# Designing a minibinder against a Winogradskyella transferase

How does a small helical protein cover a surface that mixes charged, aromatic and aliphatic side chains? Burying nonpolar surface is generally favorable, but each polar group that loses its water needs a new partner. That is the problem posed by the strands and loops of this site, on a transferase from an unclassified Winogradskyella.

Target sequence: MLNNISYKFSILSNSIGVLKFWFIKLLYGNKLKTKRTFVVEKGAVIGIKDQGKISLNGKARLFKYAELKAKGNLTIGENFYLNKYSRVIAFSDISIGNNVTIAQFVSVLDHDHHYDFKGDDLVLEGYDTDKIQIGNNVWIADKAVVLKGVTIGNNVIVAANTVVNKDVPDNCIVAGVPFKIIKRLNE

Starting binder, 69 residues: SEEEKREIARLVFGGQEDLVDLFLDDKSTSDEYAERFPDKSEADDARDMFRQQRRLLMRALNSKDPLVQ

This is the structural model for those sequences.
Amino acid sequence: MLNNISYKFSILSNSIGVLKFWFIKLLYGNKLKTKRTFVVEKGAVIGIKDQGKISLNGKARLFKYAELKAKGNLTIGENFYLNKYSRVIAFSDISIGNNVTIAQFVSVLDHDHHYDFKGDDLVLEGYDTDKIQIGNNVWIADKAVVLKGVTIGNNVIVAANTVVNKDVPDNCIVAGVPFKIIKRLNE
Amino acid sequence: SEEEKREIARLVFGGQEDLVDLFLDDKSTSDEYAERFPDKSEADDARDMFRQQRRLLMRALNSKDPLVQ
């Protein structure tokens, strides 16, 4: 009984999510390039401001309350999953390859507040940006953070709760704060 | 080596023991993982996501390279 009701609600929700997708396509026009229709789940955001552009070059899924935003260039390959409450926000440039899964509560930001000290006072003015590149076959696990200027290679697992503050080579698992390579994939 | 595999998986899943058990079980399926999601469309996409994650994790767990500290 409850499963049938939940199933009917999920079909309706997916239909609304597809309508949301096409409305967003209409809203942003040439700034949003897509090759596949996909469901925009409840609370998920695709946002483009300033000179921003988003390219999604294949299958994608934005789970509930996920955010995909750009003021600069955001390019994503095929088979992209952005799980609940995770965000990818490009102020300058973020490129993501194929077969990238981003788990829940992940932050991928190519920017940070510009700060300075004027006497004893901390002053936050504007943003510092540095591009992010993520390769192919990458899994970024729950609650990981990818900082500006990082390049993540191909065939990488970023373990849960990891802060990625420097480049990650191909074919490894990284973990921790600061991260260390904890395992190499078969070579 | 079995203990090493579990330790690596534990790090990847942030200590979520039920996900560690699910991914290490030889008989685990994407269907069991997807059952954690109440929405059928979410479950189908979770199934695809699980397959990508599991394939990459198993490459690491079956690697002959030692655990790096």

All structures and outcomes here are computed rather than measured, and real binding may differ. Each design applies edits to the incumbent, the best binder so far. Residues belong to the binder unless marked as the target's.

## Helices 1 and 4 and their loops

Q: Is predicted binding up, down or flat after Asp45→Glu + Arg59→Glu?

A: Far down. In helix 4, Asp45 forms a salt bridge with target Arg61, and Arg59 hydrogen-bonds to target Asn155. The edited binder cannot be placed reliably, leaving no new contacts to read. The charge reversal at 59 is chemically more drastic, but neither edit is isolated.

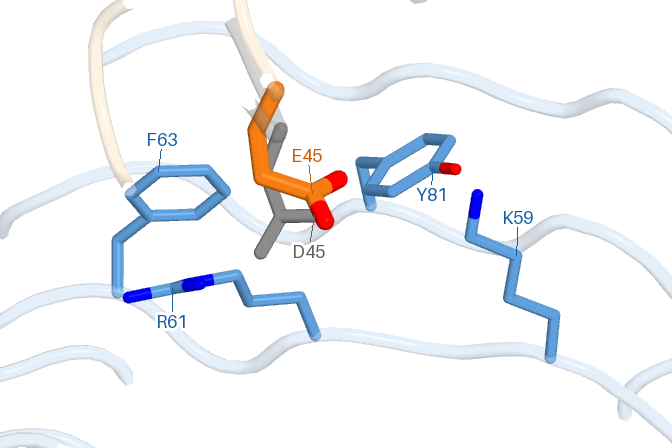
Asp45→Glu near target Lys59, Arg61 and Tyr81, with the old side chain gray, the new one orange and target residues blue. The close-ups each come from a single predicted structure, whose polar contacts are dashed; the text goes by what most predictions agree on, which may be fewer bonds.

Q: Is modelled binding better after Leu11→Phe + Phe13→Trp, or not?

A: Not. It's worse. In helix 1, Phe11 keeps leucine's contact with target Ile182, reaches target Ala175 and adds a backbone hydrogen bond to target Ala160. Trp13 rests on target Trp139, as phenylalanine does. These contacts do not explain the decline.

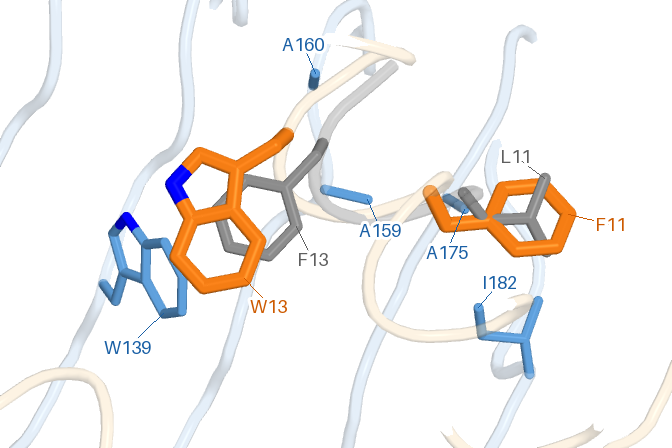
Leu11→Phe + Phe13→Trp beside target Trp139, Ala160, Ala175 and Ile182.

Q: Is Gln53→Ile + Asp65→Ala a predicted upgrade over the incumbent?

A: Yes, a large one, and both edits carry forward. In helix 4, Ile53 keeps glutamine's packing against target Trp139 and adds target Thr101. In the C-terminal loop, Asp65 has a backbone hydrogen bond with target Lys183, whereas Ala65 only grazes target Arg184 and Asn186. Either added nonpolar packing or removal of a charge from the interface could be responsible.

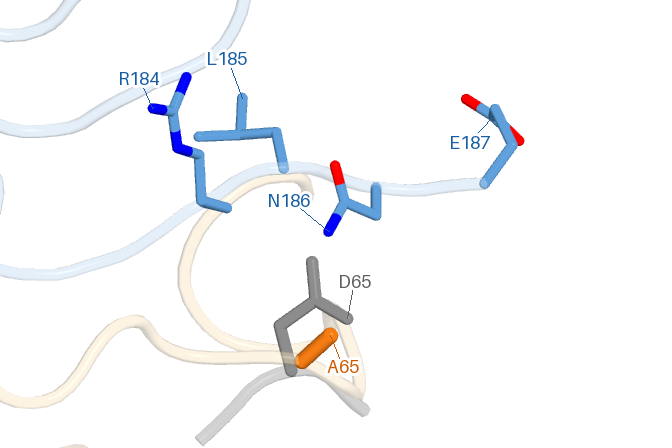
Asp65→Ala beside target Arg184, Leu185 and Asn186.

Q: Can I order Glu42→Phe + Leu61→Phe without expecting to lose binding?

A: Yes, binding is predicted to hold steady, though the incumbent stays. Glu42, early in helix 4, pairs with target Lys64 and Lys84 but lies near the like charge of target Glu41. Phe42 sheds attraction and repulsion alike, which may cancel, and still contacts target Arg61 and Phe63. Phe61, like leucine before it, hardly engages the target.

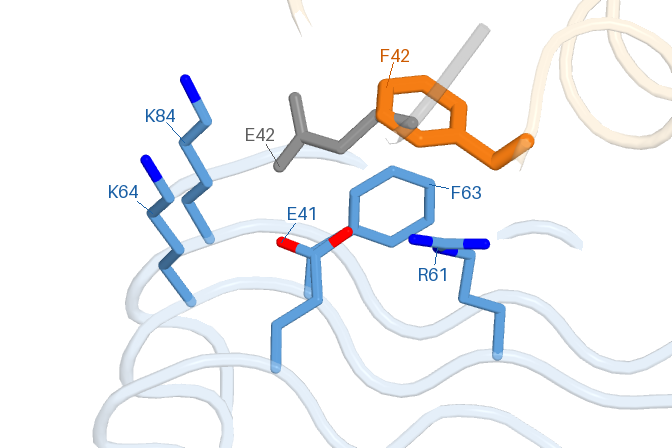
Glu42→Phe among target Glu41, Arg61, Phe63, Lys64 and Lys84.

Q: Up, down or flat: computed binding after Gln16→Arg + Glu42→Val?

A: Flat, so neither edit is kept. Loop residue 16 loses its hydrogen bond to target Asp142. Val42 gives up the salt bridges but still leans on target Arg61 and Phe63, suggesting that charge is dispensable here.

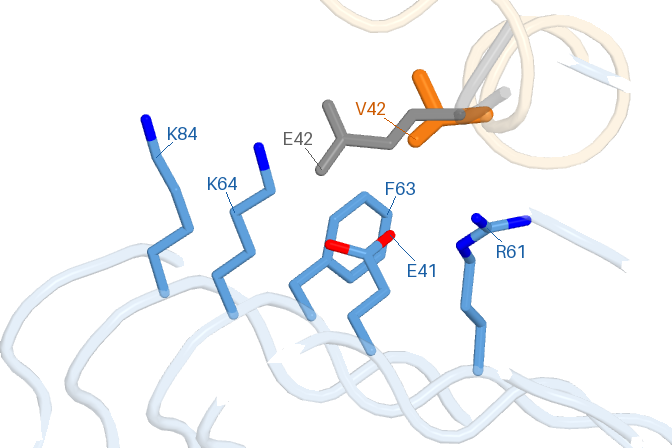
Glu42→Val among target Arg61, Phe63, Lys64 and Lys84.

Q: Is predicted binding better after Met49→Ala + Arg59→Val, or not?

A: Not. It's far worse, and no dependable bound structure emerges. Met49, midway along helix 4, lies across target Phe63, Tyr81 and Thr101, a span alanine probably cannot cover. Valine cannot reproduce Arg59's side-chain hydrogen bonding to target Asn155. Either loss could matter.

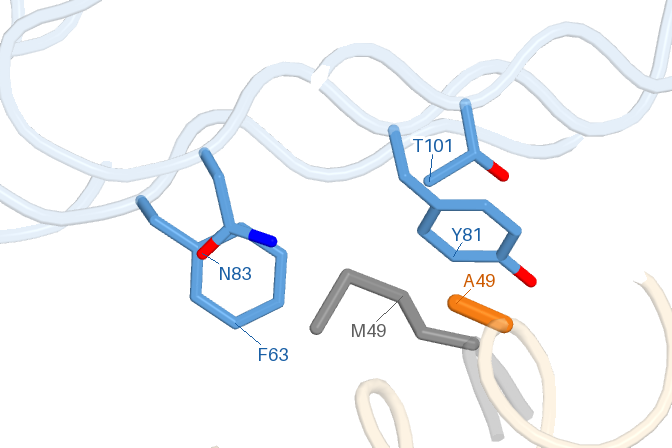
Met49→Ala beside target Phe63, Tyr81 and Thr101.

Q: Is Ile8→Tyr + Pro38→Asn an upgrade for modelled binding?

A: No, it's a sideways move, and the incumbent stays. In helix 1, Tyr8 retains isoleucine's contact with target Lys183 and hydrogen-bonds to the backbone of target Ile182. Loop residue 38 loses a glancing contact with target Lys84. Polar contacts lost at Glu42 and Gln52 may offset the gain.

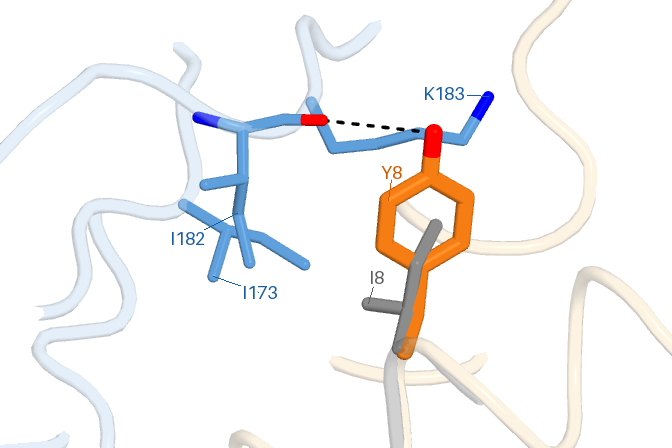
Ile8→Tyr beside target Ile173, Ile182 and Lys183.

## Helix 4 across the target's strands

Q: Can I order Ile53→Phe + Val68→Ile without expecting weaker binding?

A: Yes, binding is expected to improve, and this becomes the incumbent. Phe53 stays on target Trp139 and trades target Thr101 for Ile157. Met49 now reaches that tryptophan, while Val12 and Phe13 leave it. Neither residue at 68 makes a lasting contact, so repacking around 53 is a plausible but unproven cause.

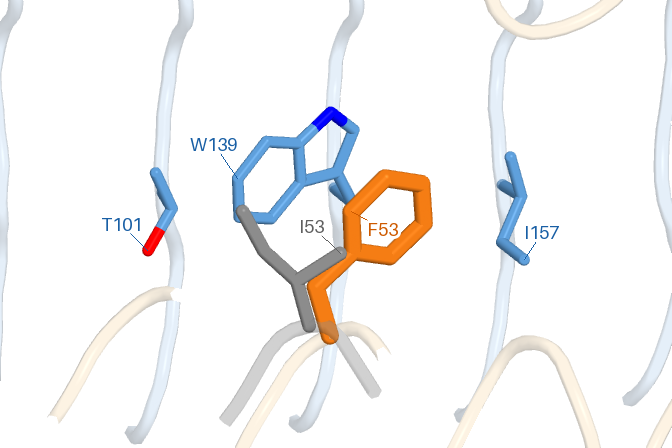
Ile53→Phe beside target Thr101, Trp139 and Ile157.

Q: Does predicted binding go up, go down or stay flat after Gln52→Arg + Phe53→Gln?

A: Up, and both edits carry forward. Gln52 merely rests against target Asn99. Arg52 also lies along target Asn79 and Tyr81, hydrogen-bonding to the target's Asn79 backbone and Thr101. Its long chain and spread of donors seem suited to this polar patch. Gln53 gives up target Ile157 but keeps target Trp139, to which Val12 and Phe13 return, so either edit may contribute.

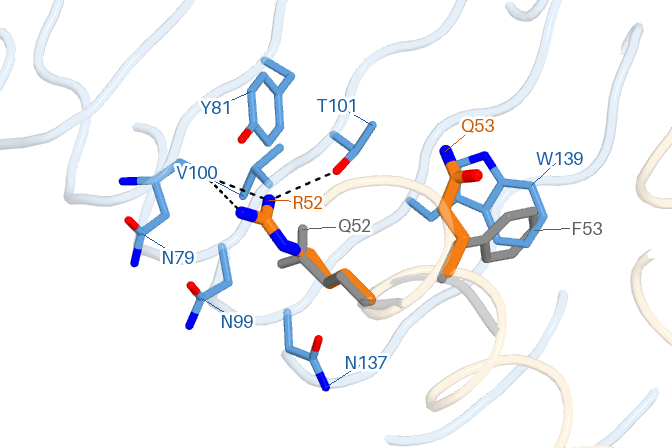
Gln52→Arg + Phe53→Gln among target Asn79, Tyr81, Asn99, Thr101 and Trp139.

Q: Is computed binding better after Glu42→Asp + Leu56→His, or not?

A: Not. It's much worse. The shorter Asp42 pairs with target Arg61 instead of target Lys64 and Lys84, and remains near target Glu41. Leu56 sits against target Asn137, Asn155 and Ile157; histidine exchanges the first for target Val156. A polar ring may suit this spot poorly, though Asp42 could share the blame.

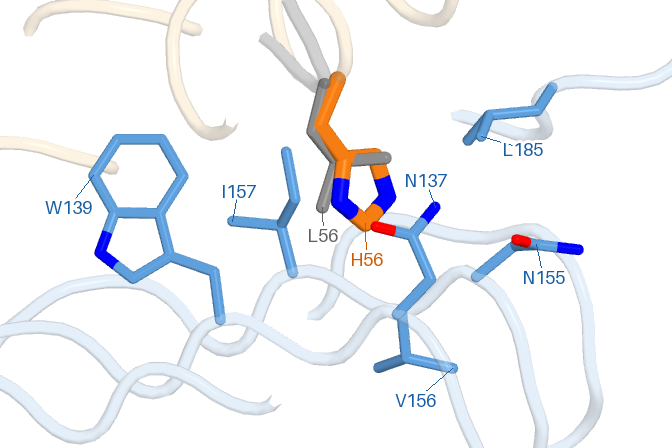
Leu56→His among target Asn137, Asn155, Val156 and Ile157.

Q: Is Glu42→Asp + Leu57→Asp a predicted upgrade over the incumbent?

A: No, it's a large downgrade, with no trustworthy placement of the binder. Leu57 covers target Ile157, where a carboxylate would probably shed water without finding a partner. Shortening Glu42 may also cost its salt bridges again.

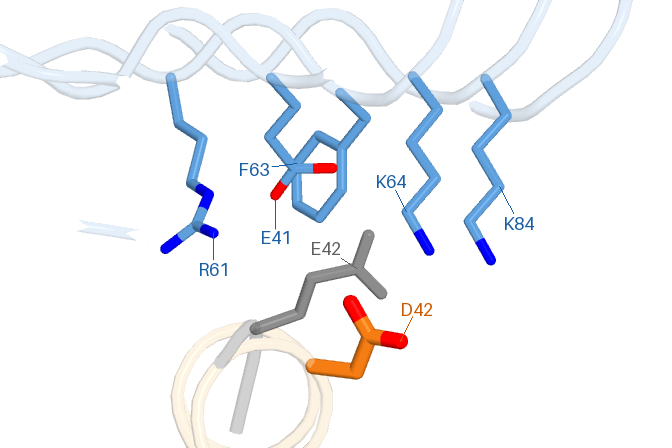
Glu42→Asp among target Glu41, Arg61, Lys64 and Lys84.

## The length of helix 4 and its flanks

Q: Can I order Phe37→Tyr + Leu61→Ala and expect to keep binding?

A: No, predicted binding drops. Loop residue Phe37 only brushes target Phe63 and Lys84, while tyrosine settles against them and hydrogen-bonds to target Asn83. Position 61 stays marginal, near target Lys183. Ser41 rearranges and loses a hydrogen bond to target Arg61, but the contacts offer no clear explanation.

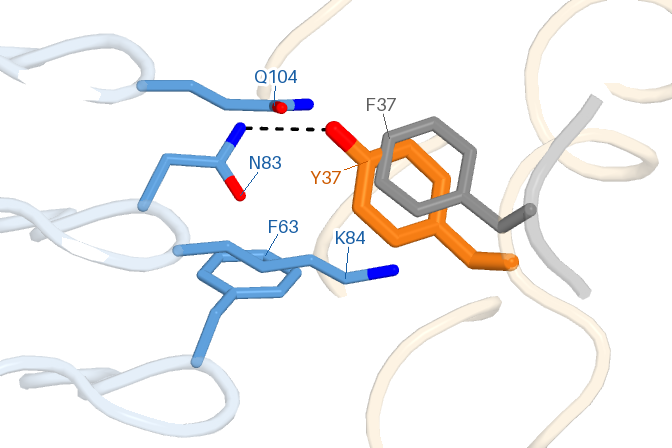
Phe37→Tyr beside target Phe63, Asn83 and Lys84.

Q: Up, down or flat: modelled binding after Lys40→Trp + Arg52→Gln?

A: Down. At the start of helix 4, Trp40 engages target Ser6 and Ser10, which lysine scarcely reaches. Gln52, however, loses arginine's hydrogen bonds to target Asn79 and Thr101 and most of its packing. That loss probably outweighs the new contacts.

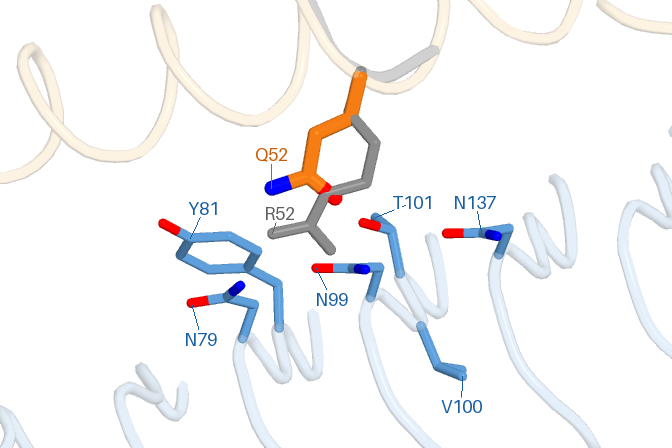
Arg52→Gln beside target Asn79, Tyr81, Asn99 and Thr101.

Q: Is expected binding better after Leu11→Val + Leu56→Lys, or not?

A: Not. It's far worse. Val11 preserves the contact with target Ile182. Lys56 occupies leucine's place on target Ile157 and adds hydrogen bonds to target Asn155 and the backbone of target Asn137. These may not repay the cost of partly burying a charge, although the smaller Val11 could also contribute.

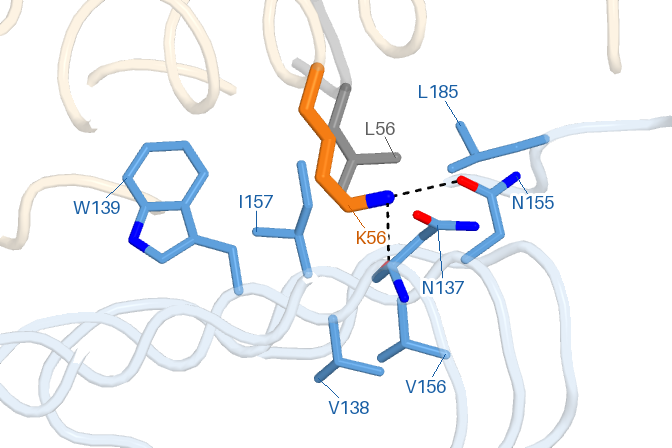
Leu56→Lys among target Asn137, Trp139, Asn155 and Ile157.

Q: Is Asp45→Tyr + Leu67→Trp an upgrade for predicted binding?

A: No, it's a downgrade. Asp45 forms salt bridges with target Lys59 and Arg61 and a hydrogen bond with target Tyr81; tyrosine only packs against them. In the C-terminal loop, Leu67 lies along target Ile181, Ile182 and Lys183, a strand that Trp67 only skims. Both losses plausibly count.

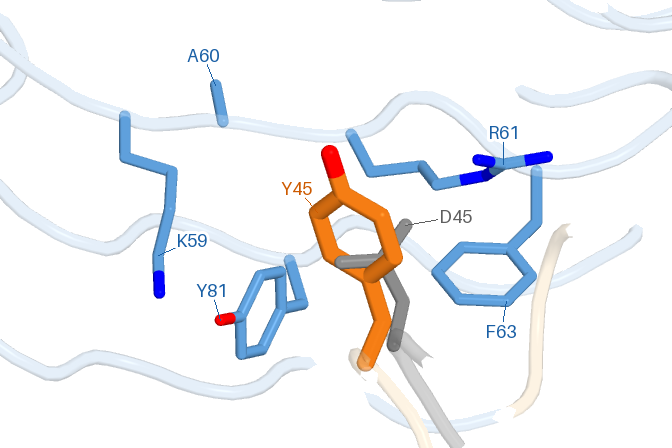
Asp45→Tyr beside target Lys59, Arg61 and Tyr81.

Q: Can I order Phe13→Tyr + Arg52→Leu without expecting to lose binding?

A: No, computed binding falls sharply. Tyr13 stays on target Trp139. Leu52 still touches target Tyr81, Asn99 and Thr101 but cannot supply arginine's hydrogen bonds. Packing alone seems insufficient at 52, though the added hydroxyl at 13 may carry its own cost.

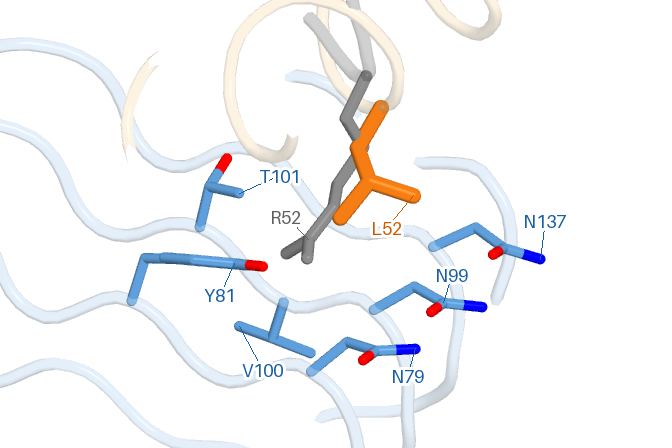
Arg52→Leu beside target Asn79, Tyr81, Asn99 and Thr101.

Q: Is predicted binding up, down or flat after Asp45→Glu + Arg52→Lys?

A: Down. Glu45 retains aspartate's interactions with target Lys59, Arg61 and Tyr81. Lys52 loses the hydrogen bonds to target Asn79 and Thr101 and makes only faint contact. This suggests that arginine's flat guanidinium group matters beyond its positive charge, although the longer Glu45 is not cleared.

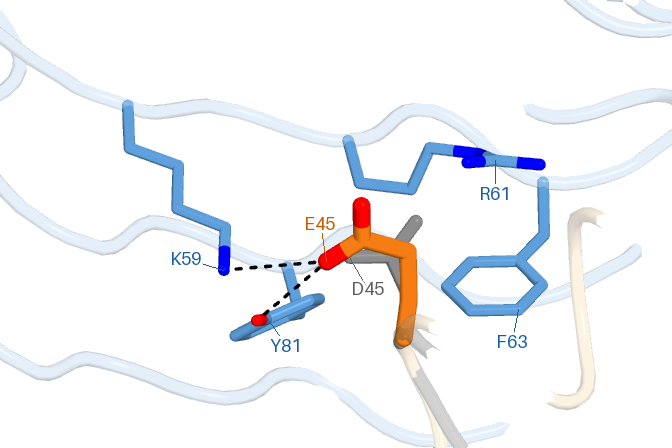
Asp45→Glu beside target Lys59, Arg61, Phe63 and Tyr81.

Q: Is modelled binding better after Leu56→Ala + Ser63→Glu, or not?

A: Not. It's worse. Ala56 loses leucine's packing against target Asn137 and Asn155 and hardly reaches target Ile157. In the loop after helix 4, Glu63 stays on target Leu185 but loses serine's hydrogen bonds to target Arg184 and Asn186. Both an unfilled space and the missing bonds are plausible causes.

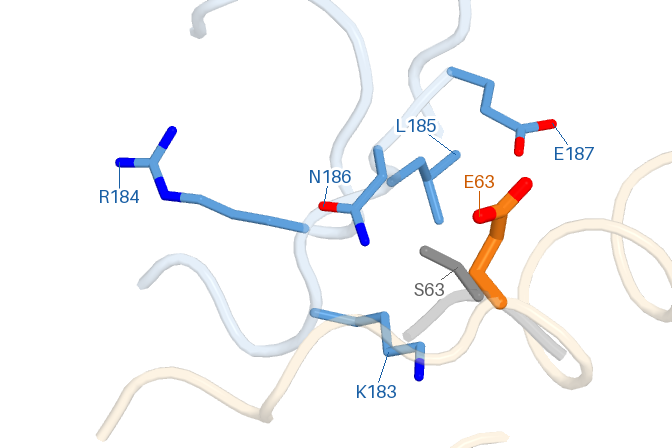
Ser63→Glu beside target Lys183, Arg184, Leu185 and Asn186.

## The whole interface

The best design overall is the one produced by Gln52→Arg + Phe53→Gln. Its net difference from the start is Gln52→Arg + Asp65→Ala + Val68→Ile. It is predicted to bind far better than the start, with a confidently modelled interface.

Final sequence: SEEEKREIARLVFGGQEDLVDLFLDDKSTSDEYAERFPDKSEADDARDMFRRQRRLLMRALNSKAPLIQ

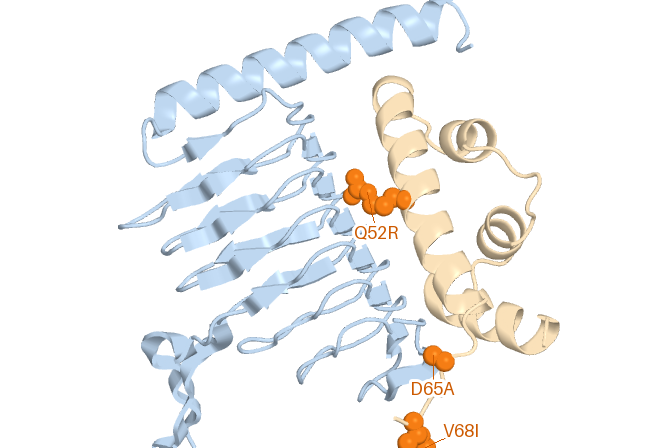
The final complex, with the target pale blue, the binder pale orange and side chains that differ from the start as orange spheres.

Because the edits come in pairs, preferences at single positions are inferences. Along the polar stretch of helix 4, the predictions favor aspartates at 45 and 48, facing the target's Lys59, Arg61 and Tyr81 patch, with methionine at 49 covering the adjacent aromatic surface. They favor arginine at 52, hydrogen-bonded to target Asn79 and Thr101; designs replacing it with glutamine, leucine or lysine all fare worse.

Farther along, they favor leucines at 56 and 57 over target Ile157, Arg59 at target Asn155, and Ser63 and Leu67 along the target's C-terminal segment. Helix 1 supplies nonpolar cover, with Leu11 on target Ile182 and Val12 and Phe13 on target Trp139. Position 53 appears to accept glutamine, isoleucine or phenylalanine, and position 42 tolerates valine or phenylalanine.

The predictions argue against polar, charged or very small residues at 56, aspartate at 42 or 57, and replacing Met49 or Arg59. They favor keeping the existing hydrogen bonds and nonpolar packing over adding contacts at the rim.